# Nanobody variants against a CarD-like protein

The target is a CarD-like/TRCF RNAP-interacting domain-containing protein from Eubacteriales.

Target sequence: MFSIGSLIVYSGTGVCRVEAVGPPPFDPGSKVEYYTLIPLQSTGTIYVPVDTKVFMRPILSREAAQELIRRIPEIQQAQLEHLDYRMLAQRYRSFLDSHSCEDLVQLIKTAYTKSRANTRSGKKPSKVDQDFQKRAEFLLHDELSAALDIPFDEVGDYITQQVEQMKQTG

Starting nanobody, numbered sequentially rather than by an antibody scheme: QLQLVESGGGLVQAGGSLRLSCTASGSATRMGWFRQGPGKEREFVAVINLANGNAYYVDSVKGRFTISRDNAKNTLYLQMNSLKSEDTAVYYCAAWIDGPTIKVYWGKGTRVTVSS

Computed backbone of the complex, before any changes:
Amino acid sequence: MFSIGSLIVYSGTGVCRVEAVGPPPFDPGSKVEYYTLIPLQSTGTIYVPVDTKVFMRPILSREAAQELIRRIPEIQQAQLEHLDYRMLAQRYRSFLDSHSCEDLVQLIKTAYTKSRANTRSGKKPSKVDQDFQKRAEFLLHDELSAALDIPFDEVGDYITQQVEQMKQTG
Amino acid sequence: QLQLVESGGGLVQAGGSLRLSCTASGSATRMGWFRQGPGKEREFVAVINLANGNAYYVDSVKGRFTISRDNAKNTLYLQMNSLKSEDTAVYYCAAWIDGPTIKVYWGKGTRVTVSS
């Protein structure tokens, strides 16, 4: 049971604030209680029964978010060469469906590396790699923005800066 | 993403009438009207099922308000008659697709003020 005012990851949507618990406004006589969820980086309002089976978890703590960033250089790309587009997309979807920030980082590193390799060999980056990278970056930045209280559009630069600083101290 | 644009709000005398319009830029299975009065929470006013035309109203507006849709123009209407001071509010158009989880898209609202 999530408390009003808390921030959660709601399935593939990203971070939402729990605005209310109770009957939804379009059915005020409902005997079923709903969460009212306000996405941080998209429009609309989500109403979901409190006993839903849709994935929900609290966002990372500040400490956990900082630890994740510190571990980014150690997260290895997945080896997804020689997969057809259907199998590749299925593998990327499994990273997204784990709802784990570590898997989002792995997806991003994998898609980025594959796109660079294509460019170096005179090929265009694949649309599958680009689309999944963009989606994973959105989800990662959404959660880290909330956990660290950093503007959404500054998260990428913040991560880069933090990773470079750690290399200089080691 | 579904975009909604309301119009038709304004100042009207008690007992008068006003018609609100909302144009949608996408598909939905339900559309409706909500309102938020001064110092109050947003409340349900009316909803219409876009497939069969069935409508529901909050008790306080039954017999006075009529929700309807022009399918050709993708436009939702709220005809408000016999207006009372307690109908003063910002009126929001809303749209969603039915399902176990419901994501409601909102318009920016149009203000209705009923003077005595």
């Amino acid at each position: 049971m999530f408390s009003i005012g808390s921030l959660i990851v709601y399935s593939g949507t990203g971070v939402c604030r729990v605005e209310a618990v109770g009957p939804p406004p379009f059915d005020p006589g409902s005997k079923v209680e709903y969460y009212t969820l306000i996405p941080l980086q998209s429009t609309g309002t989500i109403y979901v029964p409190v006993d839903t089976k849709v994935f929900m978890r609290p966002i990372l703590s500040r400490e956990a978010a900082q630890e994740l960033i510190r571990r980014i250089p150690e997260i290895q790309q997945a080896q997804l060469e020689h997969l057809d587009y259907r199998m590749l997309a299925q593998r990327y979807r499994s990273f997204l469906d784990s709802h784990s920030c570590e898997d989002l980082v792995q997806l991003i590193k994998t898609a980025y590396t594959k796109s660079r390799a294509n460019t170096r060999s005179g090929k265009k980056p694949s649309k599958v790699d680009q689309d999944f990278q963009k989606r994973a970056e959105f989800l990662l930045h959404d959660e880290l923005s909330a956990a660290l209280d950093i503007p959404f559009d500054e998260v990428g630069d913040y991560i880069t800066q933090q990773v470079e600083q750690m290399k200089q101290t080691g | 993403q579904l975009q909604l644009v309301e119009s038709g709000g304004g100042l009207v005398q008690a007992g008068g009438s006003l018609r609100l319009s909302c144009t949608a830029s996408g598909s939905a299975t339900r559309m409706g009207w909500f309102r938020q009065g001064p110092g109050k929470e947003r409340e349900f006013v009316a909803v219409i099922n876009l497939a069969n035309g069935n409508a529901y109203y909050v008790d306080s507006v039954k017999g006075r308000f009529t929700i309807s849709r022009d399918n050709a123009k993708n436009t939702l209407y709220l005809q408000m008659n016999s207006l009372k001071s307690e109908d003063t509010a910002v009126y929001y158009c809303a749209a969603w697709i039915d399902g176990p989880t419901i994501k409601v898209y909102w318009g920016k609202g149009t203000r209705v003020t009923v003077s005595s």

All structures and binding outcomes here are computed predictions, not measurements.

## In and around the target's Phe26 loop

Q: Step 1. Is the W96L variant predicted to bind worse than the starting design?

A: No, it is predicted to bind far better, and it becomes the incumbent, the design on which further changes are made. Leu96 packs against target Phe26, as Trp96 does. Binder Phe44 now also meets target Pro25 and Phe26, while binder Lys103 loses a hydrogen bond to the target's Thr43 backbone and its contact with Gly44. The smaller leucine probably lets the target loop settle against more of the nanobody.

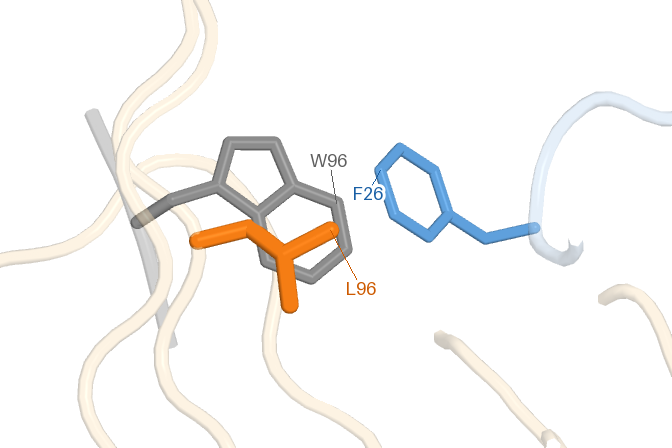
W96L beside target Phe26, with the old side chain gray, the new one orange and the target blue. The close-ups each come from a single predicted structure, whose polar contacts are dashed; the description keeps to bonds found in a majority of the models.

Q: Step 2. Does Y56L improve predicted binding?

A: No, it makes it worse, so Tyr56 stays. The tyrosine rests on target Pro28, whereas leucine finds no lasting partner. Binder Phe44 also loses target Pro25, although binder Thr101 gains a hydrogen bond to target Tyr10. Aromatic rings pack well against proline, which may be what leucine lacks here.

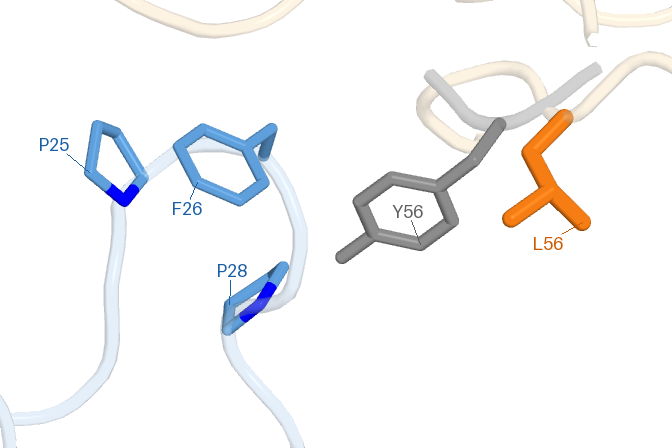
Y56L with target Pro25, Phe26 and Pro28.

Q: Step 3. With L96V and T101I together, is modelled binding stronger or weaker?

A: Much weaker, and the incumbent stands. Val96 loses steady contact with target Phe26, while Ile101 keeps the threonine's contact with target Val48 and adds Tyr10 and Ile46. Valine may be too short to reach Phe26, but the effects of the two changes cannot be separated.

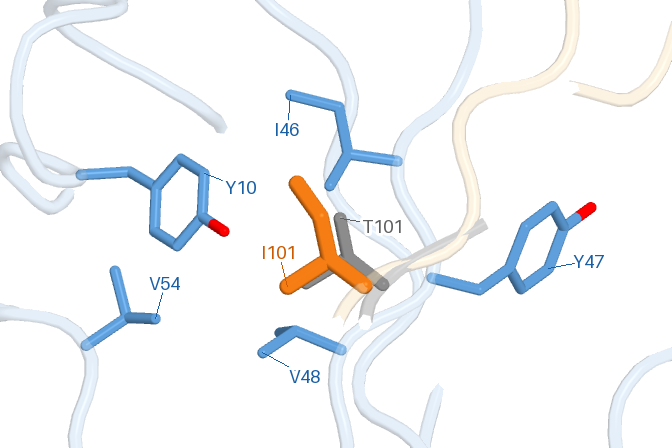
T101I with target Tyr10, Ile46, Tyr47, Val48 and Val54.

Q: Step 4. Tell me if A28F with L96W compromises predicted binding.

A: Yes, severely, and neither is kept. Binder position 28 has no stable contact with the target as either alanine or phenylalanine. Trp96 still touches target Phe26, and binder Lys103 regains its bond to target Thr43, but binder Phe44 loses target Pro25 and Phe26. This largely reverses step 1, which points to the tryptophan, though a cost from A28F is not excluded.

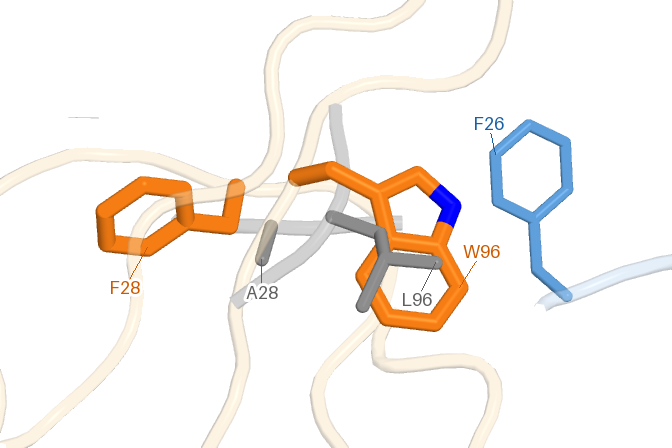
L96W and A28F, shown with target Phe26.

Q: Step 5. Can I order V47L without expecting to lose binding?

A: No, binding is predicted to drop, so Val47 stays. The valine only grazes target Phe26, and leucine makes no consistent contact. Binder Phe44 again comes away from target Pro25 and Phe26, suggesting that position 47 matters through its effect on neighbouring side chains.

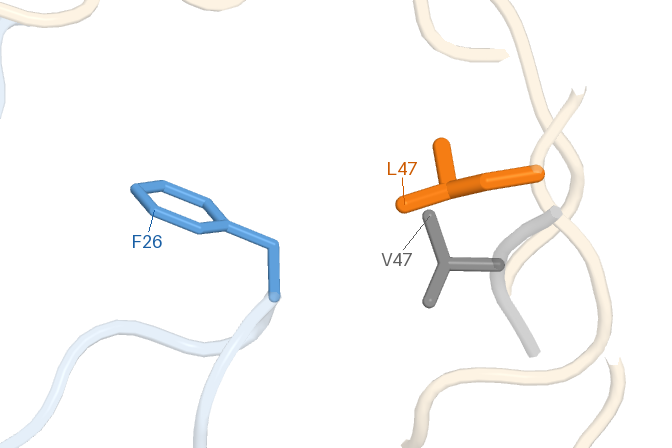
V47L with target Phe26.

## The target's Thr45–Pro49 strand and the nearby loop

Q: Step 6. Is the variant with V47I and T101L predicted to bind worse than the incumbent?

A: Yes, far worse, and it is set aside. In the incumbent, binder Val47 brushes target Phe26 and binder Thr101 lies against target Val48. The variant cannot be placed reliably on the target, so there are no new contacts to explain the loss or assign it to either change.

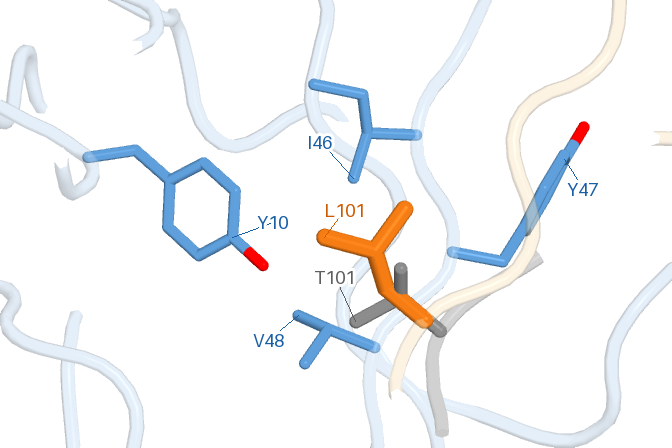
T101L with target Tyr10, Ile46, Tyr47 and Val48.

Q: Step 7. Does Y56F with T101A improve modelled binding?

A: Yes, and both changes join the incumbent. Phe56 keeps the tyrosine's contact with target Pro28 and also reaches Phe26. Ala101 sits against target Val48, just as threonine does. Each change removes a hydroxyl beside nonpolar target residues, which plausibly helps, but either or both could be responsible.

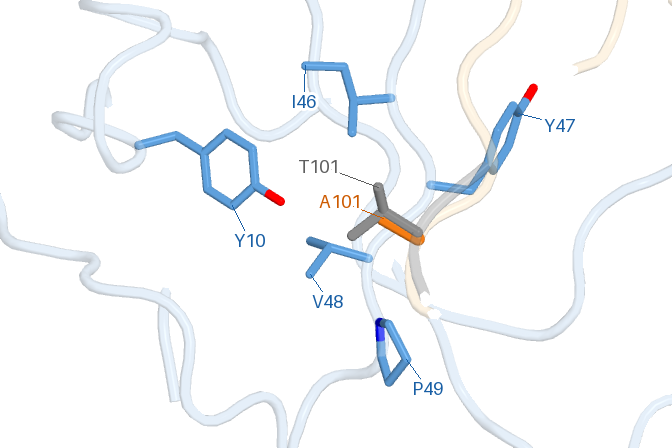
T101A with target Tyr10 and Ile46 through Pro49.

Q: Step 8. Pick the word for the P100A variant's predicted binding: stronger or weaker?

A: Neither; it is about equal, and the incumbent keeps Pro100. Proline and alanine both make only glancing contact with target Pro49, so the binder's proline ring seems to contribute little.

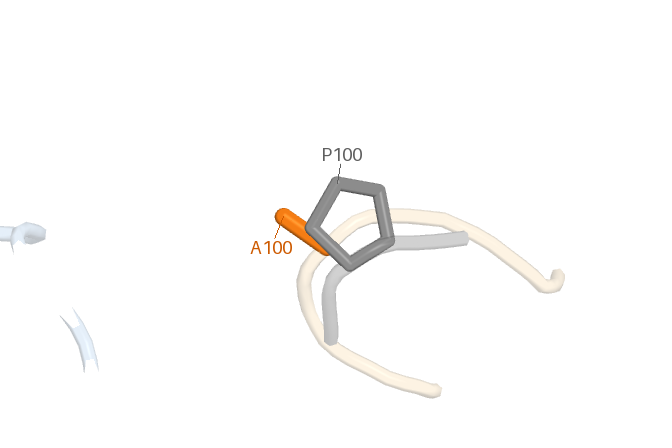
P100A, with no target residue near enough to draw.

Q: Step 9. Tell me if K103Y compromises computed binding.

A: It doesn't; it strengthens it, and Tyr103 is carried forward. Lys103 hardly reaches target Thr45, whereas tyrosine packs against target Ile46. A broad ring probably covers that hydrophobic side chain better than a flexible, charged lysine can.

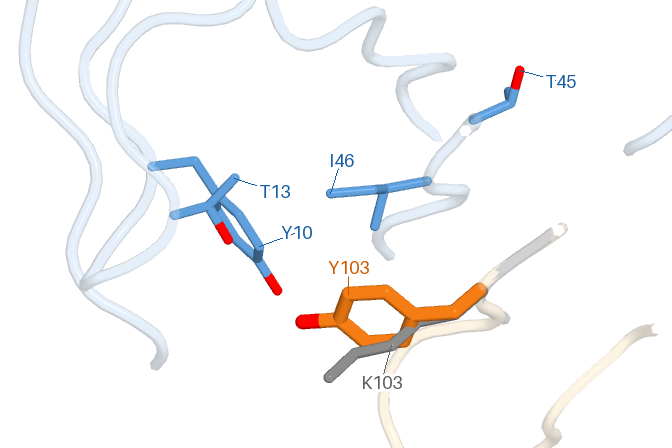
K103Y with target Tyr10, Thr13, Thr45 and Ile46.

## The binder's CDR3 along the target strand

Q: Step 10. Can I order L96Y with I102R and expect binding to hold?

A: No, predicted binding falls sharply, and neither change is kept. In the incumbent, Leu96 and Ile102 both touch target Phe26. Ile102 also meets target Tyr34 and forms a backbone-to-backbone hydrogen bond with target Tyr47. The variant yields no trustworthy model of the complex. Extra bulk at 96 and a charge among aromatic rings at 102 are both possible causes.

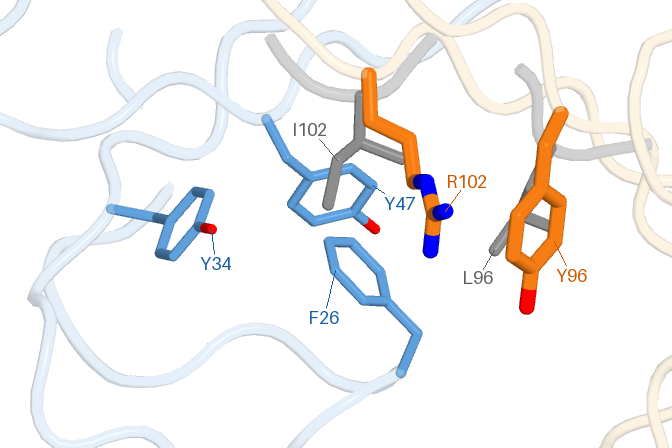
I102R and L96Y with target Phe26, Tyr34 and Tyr47.

Q: Step 11. Is V104Y worse than the incumbent in modelled binding?

A: Yes, much worse, so Val104 remains. The valine pairs its backbone with that of target Thr45 and nestles against target Thr45 and Tyr47. With tyrosine, the binder's placement becomes uncertain, so contacts cannot show the cause. A large ring may not fit where the two backbones run so close.

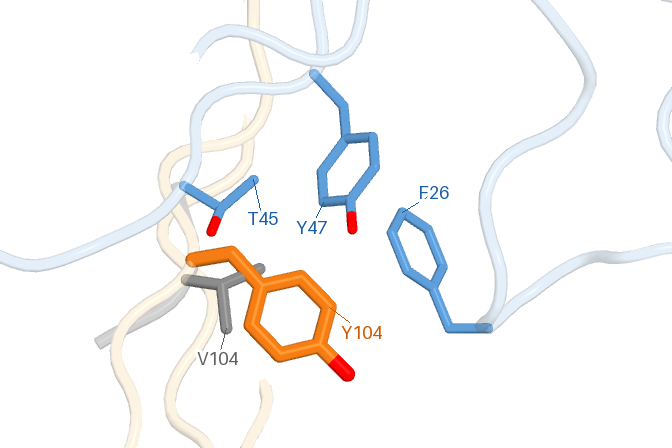
V104Y with target Phe26, Thr45 and Tyr47.

Q: Step 12. Does I102M improve predicted binding?

A: No, it makes it far worse and is dropped. Met102 retains the backbone bond to target Tyr47 and the contact with Phe26, but loses Tyr34. Binder Phe56 also parts from target Phe26, and binder Val104 stops packing against target Thr45. The flexible methionine may support the surrounding interface less well than isoleucine.

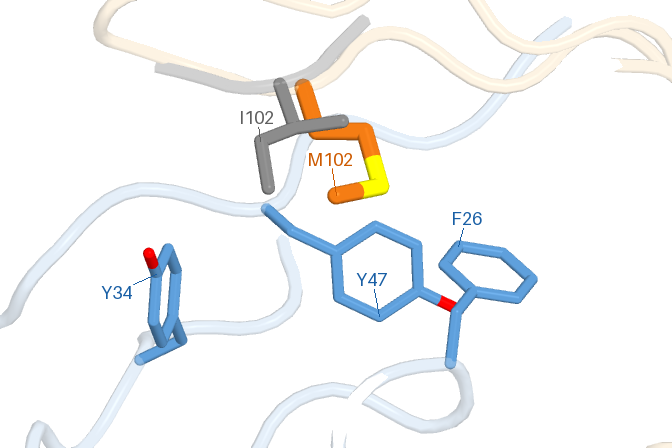
I102M with target Phe26, Tyr34 and Tyr47.

Q: Step 13. Which word fits the I102Y variant's computed binding: stronger or weaker?

A: Weaker, by a wide margin, so Ile102 stays. Tyr102 keeps the contacts with target Phe26 and Tyr34 and the backbone bond to Tyr47, and now packs against Tyr47 too. Binder Tyr103 even gains a hydrogen bond to target Tyr10. These contacts do not explain the loss, although fitting the larger ring may introduce strain.

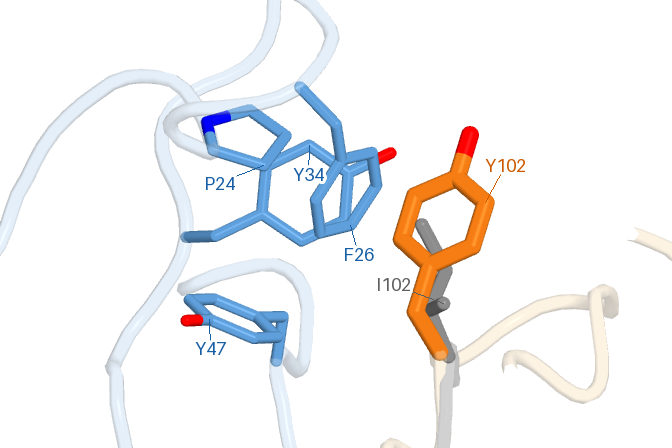
I102Y with target Pro24, Phe26, Tyr34 and Tyr47.

Q: Step 14. Tell me if Y103M compromises predicted binding.

A: Yes, it does, and the incumbent keeps Tyr103. Both side chains lie against target Ile46, so the contacts alone do not distinguish them. A flat, rigid ring may make a better partner there than a flexible chain.

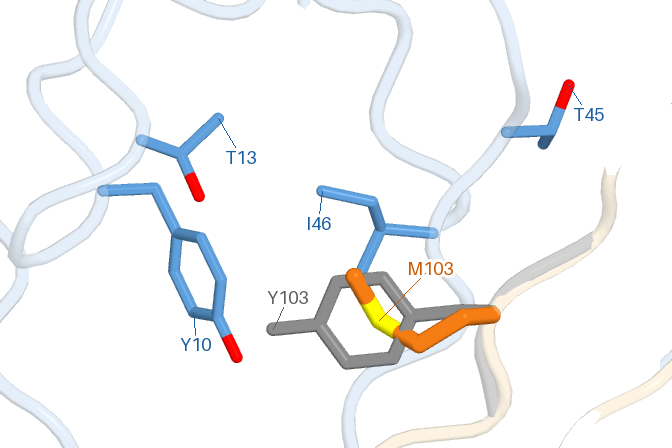
Y103M with target Tyr10, Thr13, Thr45 and Ile46.

Q: Step 15. Can I order I102L without worrying about binding?

A: No, binding is expected to drop steeply, and the incumbent is unchanged. Leu102 keeps target Phe26 and the backbone bond, but packs against target Tyr47 in place of Tyr34. As with methionine, packing is lost between binder Phe56 and target Phe26, and between binder Val104 and target Thr45. Leucine and isoleucine are isomers, so the difference probably lies in where the side chain branches.

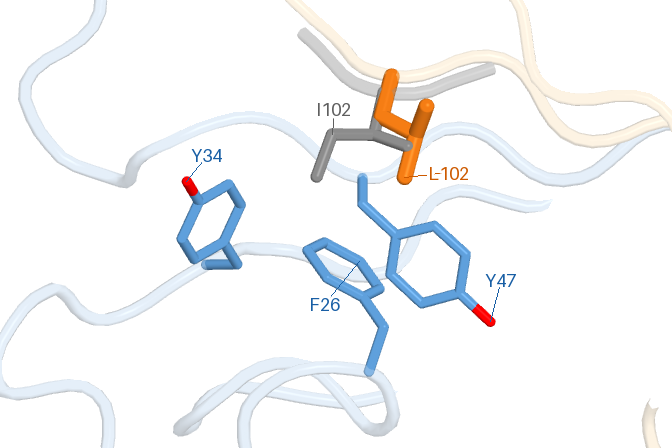
I102L with target Phe26, Tyr34 and Tyr47.

Q: Step 16. Is I102V predicted to bind worse than the incumbent?

A: Yes, and it is not kept, though it costs less than methionine, tyrosine or leucine. Val102 holds on to target Phe26 and the backbone bond to Tyr47 but loses Tyr34, and binder Val104 no longer packs against target Thr45. Valine shares isoleucine's branch at the beta carbon, so it may preserve part of the fit while falling one carbon short.

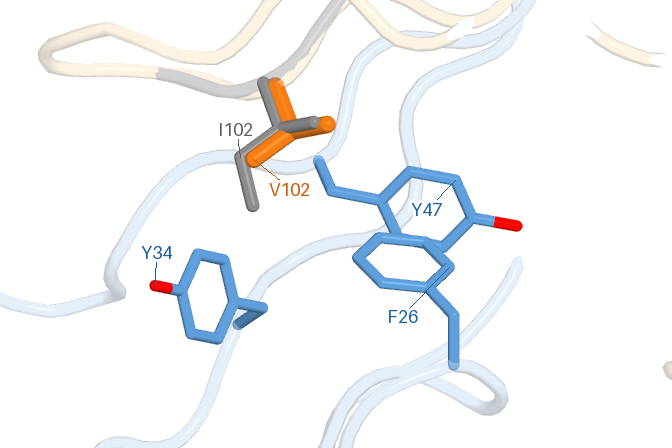
I102V with target Phe26, Tyr34 and Tyr47.

Q: Step 17. Does Y103H improve modelled binding?

A: No, it is roughly neutral, so Tyr103 stays. Histidine rests on target Ile46, as tyrosine does. Since lysine and methionine both trail tyrosine, a flat ring seems to be the useful feature at this position.

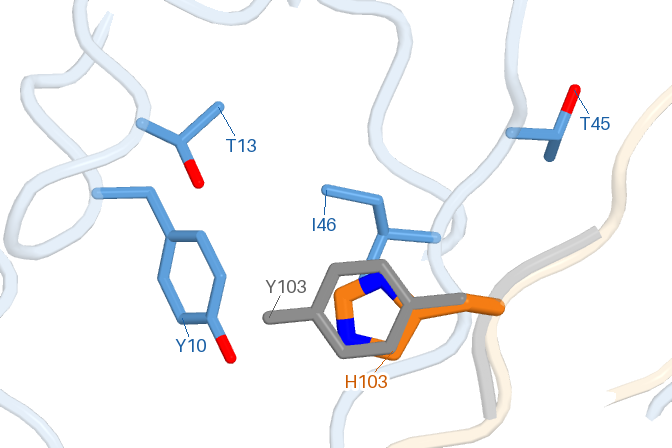
Y103H with target Tyr10, Thr13, Thr45 and Ile46.

## The whole interface

The best design of the series is the incumbent from step 9, carrying Y56F, W96L, T101A and K103Y. It is predicted to bind far better than the start, and its interface is modelled with confidence.

Final sequence: QLQLVESGGGLVQAGGSLRLSCTASGSATRMGWFRQGPGKEREFVAVINLANGNAFYVDSVKGRFTISRDNAKNTLYLQMNSLKSEDTAVYYCAALIDGPAIYVYWGKGTRVTVSS

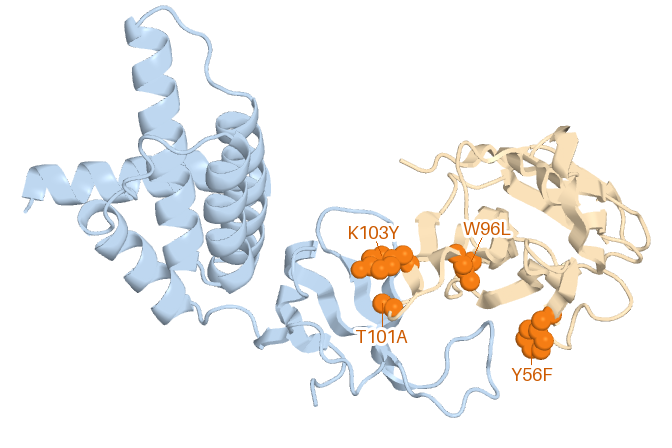
The final complex, with the target pale blue, the binder pale orange and the side chains that differ from the start as orange spheres.

The predictions favor a binder that holds two neighbouring features of this target. The first is the loop bearing Pro25, Phe26 and Pro28, where binder Arg30, Phe44, Phe56, Leu96 and Ile102 gather around target Phe26. Here the binder does best with leucine rather than tryptophan at 96, an aromatic ring at 56 and valine at 47, all of which go with Phe44 staying against the loop.

The second is the target strand from Thr45 to Val48. Binder Ile102 and Val104 pair with its backbone, while binder Trp106 hydrogen-bonds to target Thr45 and the nearby Thr43 backbone. Binder position 102 is especially demanding, with isoleucine preferred over every alternative tried. The predictions also favor compact valine at 104 and tyrosine or histidine at 103, facing target Ile46. A small residue looks suitable at binder 101, although that position is never changed alone, and 100 accepts proline or alanine. Binder Glu41 lies near the like-charged target Glu19, a possible repulsion that no step tests.

The predictions argue against large rings at binder positions 96, 102 and 104, flexible chains at 103, and even conservative replacements of Ile102. On this surface, a matching shape appears to matter more than added contacts.